# Side-chain changes in a minibinder against peptide deformylase

The target is bacterial peptide deformylase.

Target sequence: MLRPILIHPDPRLKKLCDPVTGITDEIRMLADDMLETMYDAPGVGLAAPQVGVMKRLLVMDCVKEGTPEPLVLINPQVTWSSEDLSSYEEGCLSIPDQYAEVKRPASVIVRWTGLDGAEEERSFEGLWATCVQHEIDHLDGKLFIDYLGPLKRQMITRKMEKLKRERARTV

Starting binder: RLVVEVAEEYAEEVERYLKIEAYDKVPKGFPRRLPDGRYRFSVWVKNEEERAAILEELERRYGAEEVRLQI

Predicted starting complex, target first:
């Protein structure tokens, strides 16, 4: 089932999410809904707070061509970050049509719990590294625009406020 | 993955074209009708060459616009 994506500014996007304490049918349904919502939007990543659920769960699939590789990361934690940085022009499903260059560690190792309850650990590079760090930031109430100067962040925020007013008039 | 939007008048032709020419996997819920009447298509493509060829043809034949995937 598609879930509505929250649009910045929204106080839920700025909150620290709670750990998932059990992999229930509700958590499995959330993960499936988030994957569907991510693909529909369209995006390569989505974090639970973006759909109004304040839990430490994210989904991603950064495959460009060939076979899809959907991942579900529960309680993810970056356990290592490279000193080398990579620059990427990031966007966000909660901040439509806005893009900015953000620098992040080029490689990371992330540990998480899978839907089967198994502990997982993987090294991410390239778009996958950018995406997983971006989505983990959402779980900490951090948006990619928080890396920008205050004037650029304010300009983007005002554009989103205008967009939200326009959408409210047509609904 | 290739995502495009087209005017409503071309939606049936684009759907037929993509079923023939694109990689077989289509995300759930596509094609999607947008509030403004346009249609969004999402397909998986085999490789970069196929992606480029399909996108070029859709742009040329139907005025399709590519949608950027967001993080």
């Amino acid at each position: 089932m598609l879930r509505p994506i929250l649009i910045h500014p929204d106080p839920r996007l700025k909150k620290l999410c709670d750990p998932v304490t059990g992999i229930t049918d509700e958590i499995r349904m959330l993960a499936d809904d988030m994957l569907e919502t991510m693909y529909d939007a369209p995006g390569v990543g989505l974090a639970a707070p973006q759909v109004g659920v304040m839990k430490r769960l994210l989904v991603m699939d950064c495959v460009k061509e060939g076979t899809p590789e959907p991942l579900v990361l529960i309680n993810p934690q970056v356990t290592w970050s490279s000193e080398d940085l990579s620059s990427y022009e990031e966007g966000c499903l909660s901040i439509p049509d806005q893009y900015a260059e953000v620098k992040r560690p080029a490689s990371v190792i992330v540990r998480w719990t899978g839907l089967d309850g198994a502990e997982e650990e993987r090294s991410f590079e390239g778009l996958w590294a950018t995406c997983v760090q971006h989505e983990i930031d959402h779980l900490d109430g951090k948006l990619f625009i928080d890396y920008l100067g205050p004037l650029k962040r304010q300009m983007i925020t005002r554009k989103m406020e205008k967009l939200k007013r326009e959408r409210a008039r047509t609904v | 993955r290739l995502v495009v939007e087209v005017a409503e008048e071309y939606a049936e032709e684009v759907e037929r074209y993509l079923k023939i020419e694109a990689y077989d996997k289509v995300p759930k819920g596509f094609p999607r009708r947008l509030p403004d009447g346009r249609y969004r298509f999402s397909v998986w493509v085999k490789n970069e060459e196929e992606r480029a060829a399909i996108l070029e043809e859709l742009e040329r034949r139907y005025g399709a616009e590519e949608v950027r995937l967001q993080i």

All structures and shifts in binding described here come from computation, and none has been checked by measurement.

## The binder's C-terminal tail

The first variant changes Q to F at position 70, where the glutamine makes backbone hydrogen bonds with target P42 and V44, lies against C92, L93 and Y99, and hydrogen-bonds to Y99. Versus the starting design, it is predicted to be the weaker binder. F70 keeps only the packing against target Y99, so the ring probably displaces the tail's backbone.

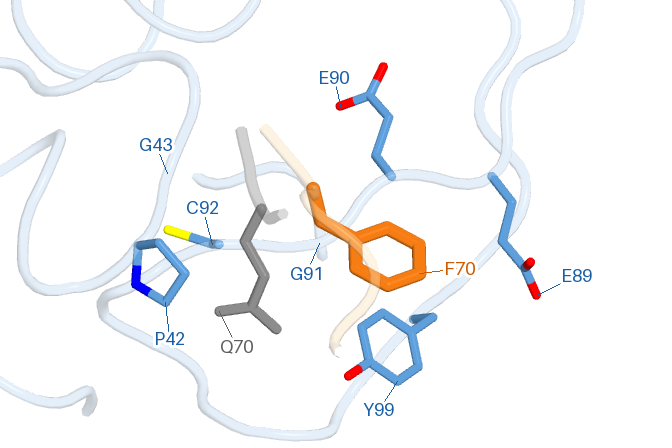
Q to F at position 70, with the old side chain gray, the new one orange and target residues, including P42, C92 and Y99, blue. Throughout, dashed lines are the polar contacts of just the one model drawn; the discussion ignores those that don't recur across predictions.

Next comes L to Y at position 69, whose leucine rests on target P42 and V44. This variant is expected to bind more weakly than the starting design. Tyrosine touches the same residues, so the contacts leave the loss unexplained.

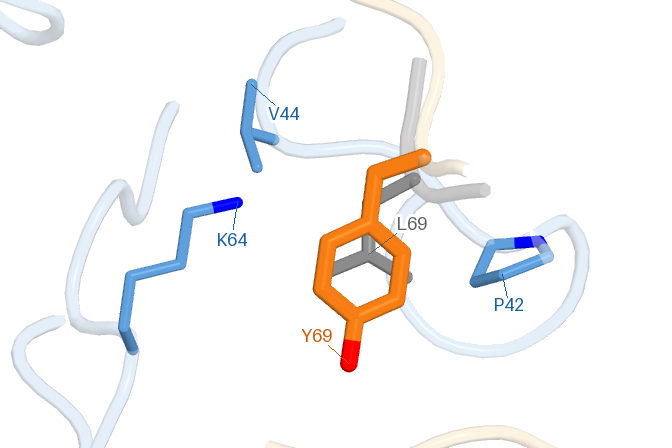
L to Y at position 69, beside target P42, V44 and K64.

Another variant pairs R to L at position 68 with Q to N at position 70. R68 forms a salt bridge with target E89, hydrogen-bonds to its backbone and, like Q70, touches target Y99. The pair seems to leave predicted affinity about intact and is not kept. L68 only grazes target P42, while N70 retains the backbone bonds and the contact with target L93. Those backbone bonds may matter more than the lost side-chain interactions.

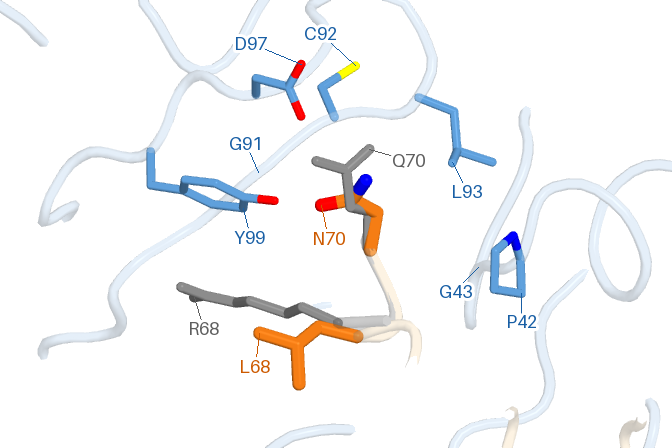
R to L at position 68 and Q to N at position 70, with target P42, L93 and Y99.

## The loop facing target E36 and D40

Here K to M at position 28 comes with F to Y at position 30; the old residues touch target E36 and D40, respectively. With both introduced, the modelled interaction is essentially unaltered, and the starting design stays. M28 shifts to target Y39 and Y30 finds no lasting partner, so a gain may offset a loss.

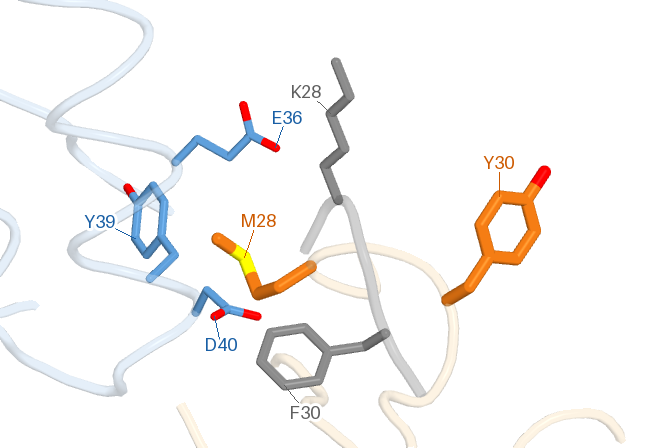
K to M at position 28 and F to Y at position 30, with target E36, Y39 and D40.

## The tail around target V44, and binder position 45

The binder's last residue changes from I to F at position 71. The isoleucine sits among target V44, Y88, E90, C131 and H134. Versus the starting design, this is predicted to be the stronger binder, and F71 is carried forward. The ring reaches target L127 and T130, and its backbone gains hydrogen bonds with target G91 and L93. A larger hydrophobic group likely fills this pocket better and settles the tail.

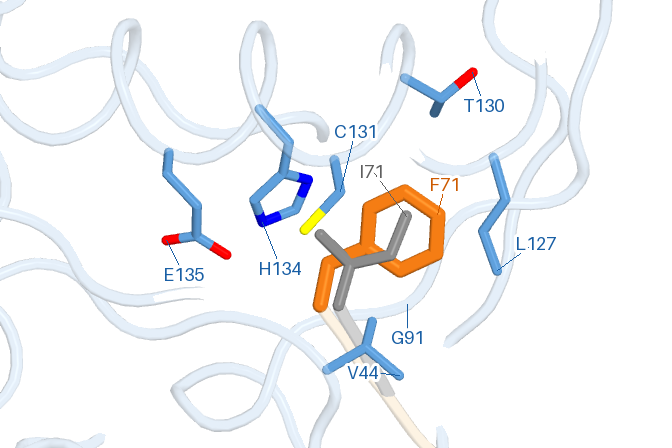
I to F at position 71, among target V44, L127, T130 and H134.

On that background comes L to F at position 69, replacing the leucine on target P42 and V44. This variant is expected to bind far more weakly than the best design so far. F69 keeps those partners and adds target G43, so lost contacts are not the cause. Perhaps an aromatic ring fits poorly so close to the target's backbone.

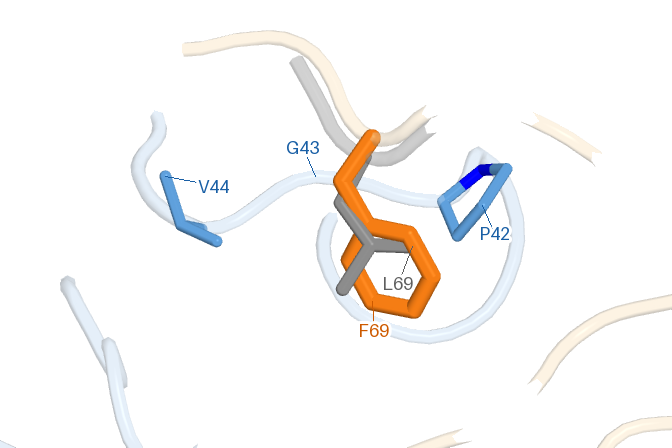
L to F at position 69, against target P42, G43 and V44.

The next variant combines R to G at position 68, the partner of target E89 and Y99, with L to M at position 69, over target P42 and V44. Together they seem to diminish predicted affinity. G68 loses the arginine's interactions and merely brushes target P42, while M69 adds target G43. Either the missing salt bridge or a more flexible tail could be responsible.

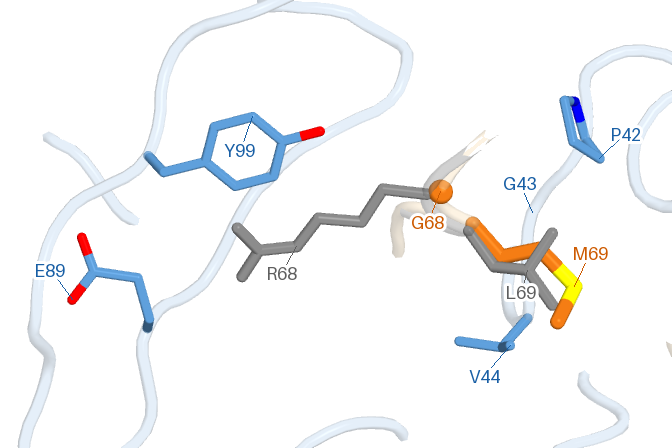
R to G at position 68 and L to M at position 69, with target P42, V44, E89 and Y99.

Now V to P at position 45 accompanies Q to P at position 70. V45, in a binder loop, touches target E65 and bonds backbone to backbone with G66; Q70 lies along target P42, V44, C92, L93 and Y99. Once the prolines are introduced, the modelled interaction strengthens greatly, and both join F71 in the best design so far.

P45 keeps the bond to target G66. P70 keeps the bond to target V44 and nestles against G91, C92 and L93, although, lacking an amide hydrogen, it gives up the bond to target P42. Proline restricts the backbone and may hold these segments in their bound shape, but neither change can be credited alone.

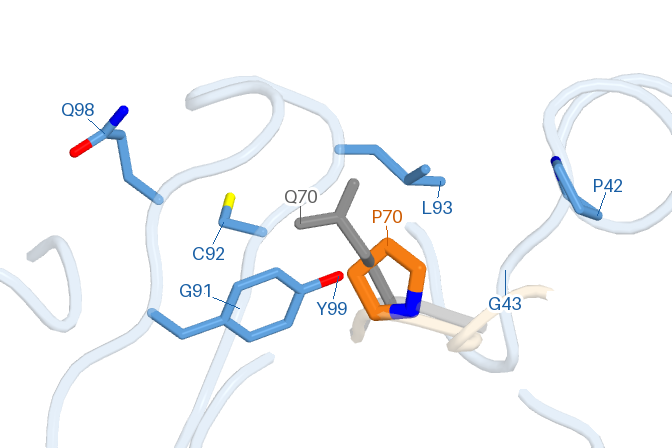
Q to P at position 70, with target P42, G91, C92 and L93.

## The surface around target Y39, D40 and V63

At the N-terminus, the change is R to M at position 1. The arginine leans on target Y39 and hydrogen-bonds to the backbone of Y39 and G43, while its own backbone pairs with target V63 and K64. Versus the best design so far, this is predicted to be a much weaker binder. M1 keeps only the backbone pairing, which suggests that arginine's hydrogen-bond donors provide an anchor methionine cannot.

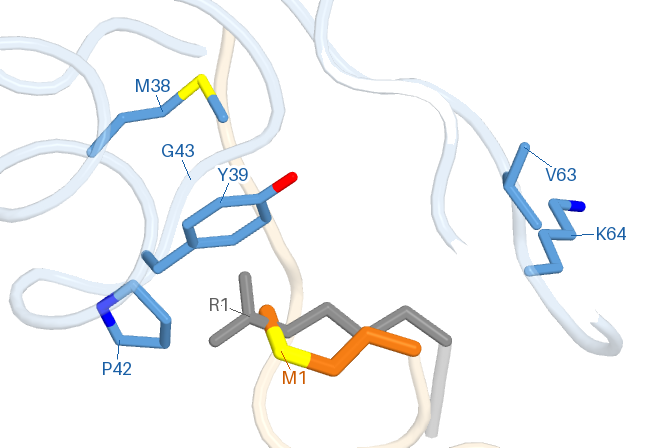
R to M at position 1, with target Y39, G43, V63 and K64.

Next is F to K at position 30, where the ring lies against target Y39 and D40. This variant is expected to bind far more weakly than the best design so far. K30 has no stable contact, and binder K25, P27 and K28 lose packing on the target. The ring may support the whole loop, which could explain why tyrosine was tolerated in the earlier pair.

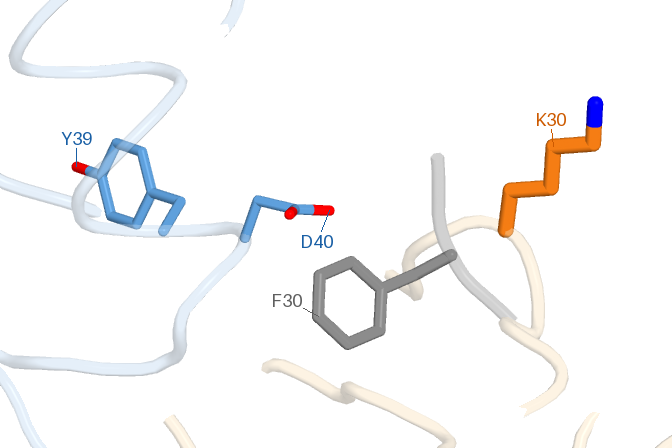
F to K at position 30, beside target Y39 and D40.

On the binder's second strand, R to L at position 32 replaces a salt-bridge partner of target D40. The change seems to diminish predicted affinity sharply. L32 makes no lasting contact, and the same neighboring loop loses packing. A short, neutral side chain presumably can neither reach nor complement the carboxylate.

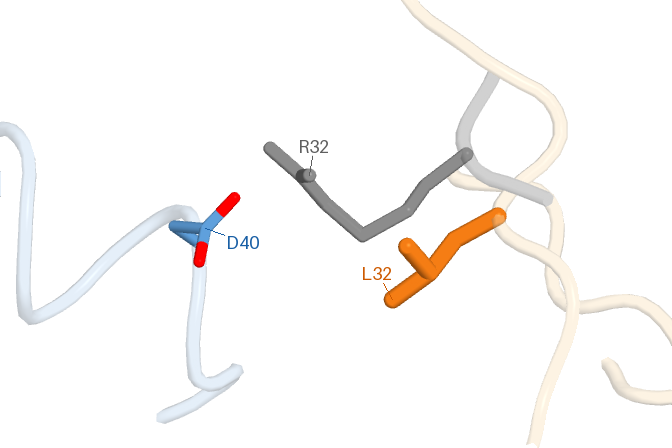
R to L at position 32, opposite target D40.

Another variant joins W to L at position 44 with L to M at position 69. The loop tryptophan touches target Y39, V63 and P68 and hydrogen-bonds to the V63 backbone; L69 now covers target P42, G43 and V44. With both introduced, the modelled interaction weakens. L44 lies along target E65 to P68, binder R1 loses its bonds to target Y39 and G43, and M69 keeps leucine's partners. Tryptophan may help position R1, though the two changes are not separated.

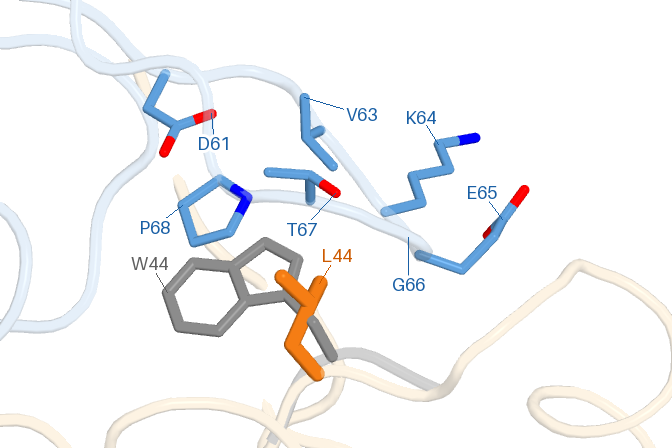
W to L at position 44, with target V63, E65, G66, T67 and P68.

## The tail and the loop at binder positions 25 to 27

Back in the tail, P to I at position 70 replaces the proline against target G91, C92 and L93. Versus the best design so far, this is predicted to be the weaker binder. I70 regains the backbone bond to target P42 and touches Y99, but binder F71 loses its contact with target Y88 and its bond to G91. Proline's value may lie in how it seats its neighbor.

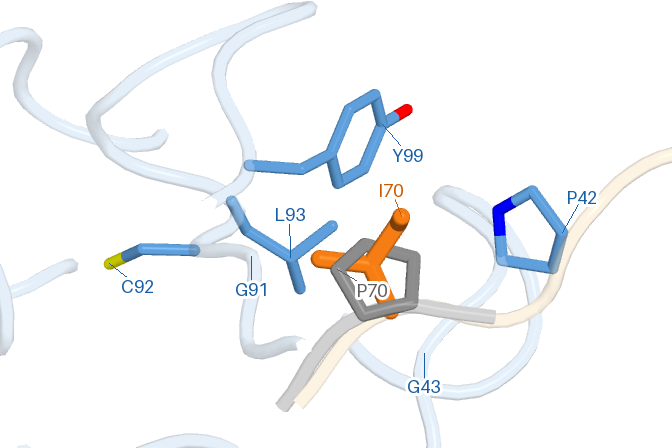
P to I at position 70, with target P42, G91, C92, L93 and Y99.

Then P to H at position 27 comes with F to L at position 71. P27 rests on target Y39, and F71 fills the pocket reaching target L127 and T130. The pair seems to diminish predicted affinity. H27 only skims target G66 and T67, while L71 loses target V44, L127 and T130. An underfilled pocket is a plausible cause, though binder K28 also loses its salt bridge to target E36.

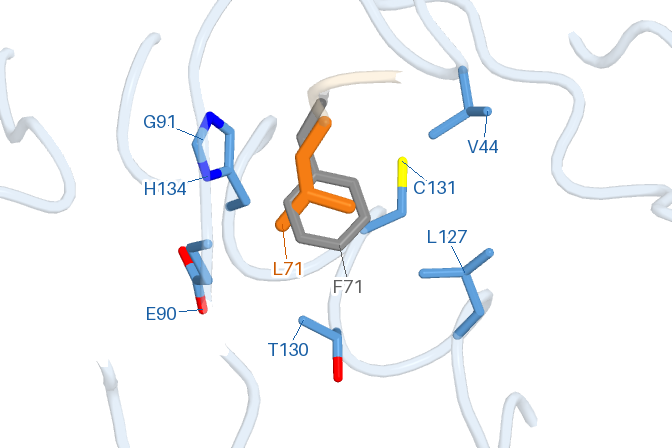
F to L at position 71, among target V44, L127, T130 and H134.

L to W at position 69 and P to V at position 70 alter the stretch touching target P42 to V44 and G91 to L93. Once they are introduced, the modelled interaction weakens greatly. Both positions keep their partners and W69 even reaches target L127, but binder R68 and R1 lose hydrogen bonds to target E89 and V63, respectively. Extra bulk, lost rigidity or both may shift the binder.

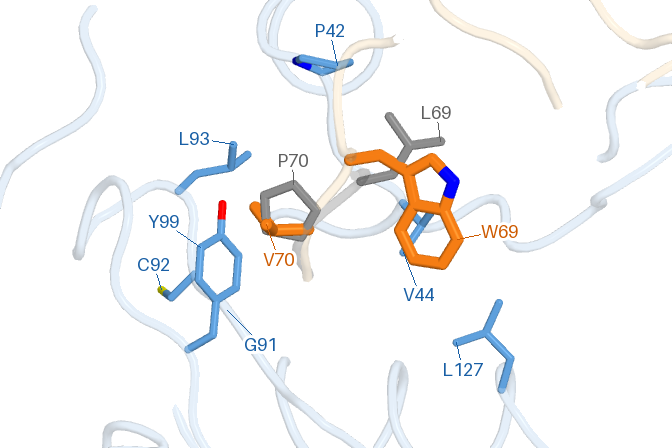
L to W at position 69 and P to V at position 70, with target P42, V44, L93 and L127.

K to S at position 25 is combined with L to Y at position 69. The lysine lies against target T67 and P68, and the leucine against target P42, G43 and V44. This variant is expected to bind far more weakly than the best design so far. S25 has no steady partner, nearby loop contacts disappear, and Y69 misses target G43. Tyrosine was already unfavorable alone, and the shortened loop residue may add to the cost.

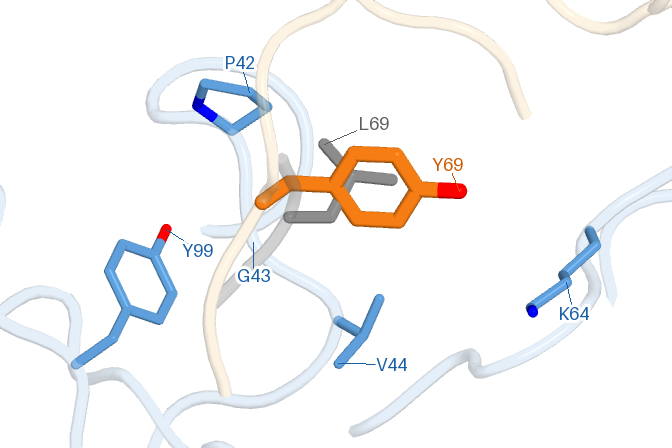
L to Y at position 69, with target P42, G43 and V44.

## The whole interface

The best design overall carries V to P at position 45, Q to P at position 70 and I to F at position 71. It is predicted to bind far better than the start, with a confidently modelled interface.

Final binder: RLVVEVAEEYAEEVERYLKIEAYDKVPKGFPRRLPDGRYRFSVWPKNEEERAAILEELERRYGAEEVRLPF

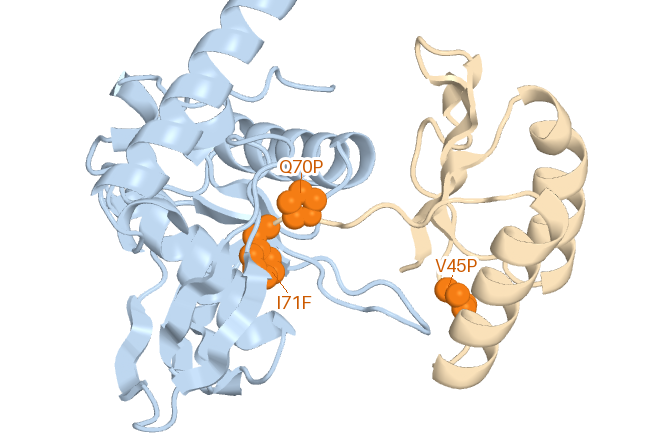
The final complex, with the target pale blue, the binder pale orange and the side chains changed from the start as orange spheres.

The predictions favor a tail that fits closely around target V44: phenylalanine at binder position 71 to reach target L127 and T130, leucine at 69, and proline at 70, introduced together with proline at 45. Aromatic residues at 69 are best avoided, and methionine there appears only in pairs that fare worse. Touching more target residues does not by itself improve predicted binding.

Elsewhere, they favor arginine at binder position 1 to donate hydrogen bonds to the target's backbone, arginine at 32 to pair with target D40, an aromatic ring at 30 and probably tryptophan at 44. Nonpolar replacements for those arginines, or lysine at 30, are expected to cost a great deal, whereas the salt bridge from binder R68 looks less essential.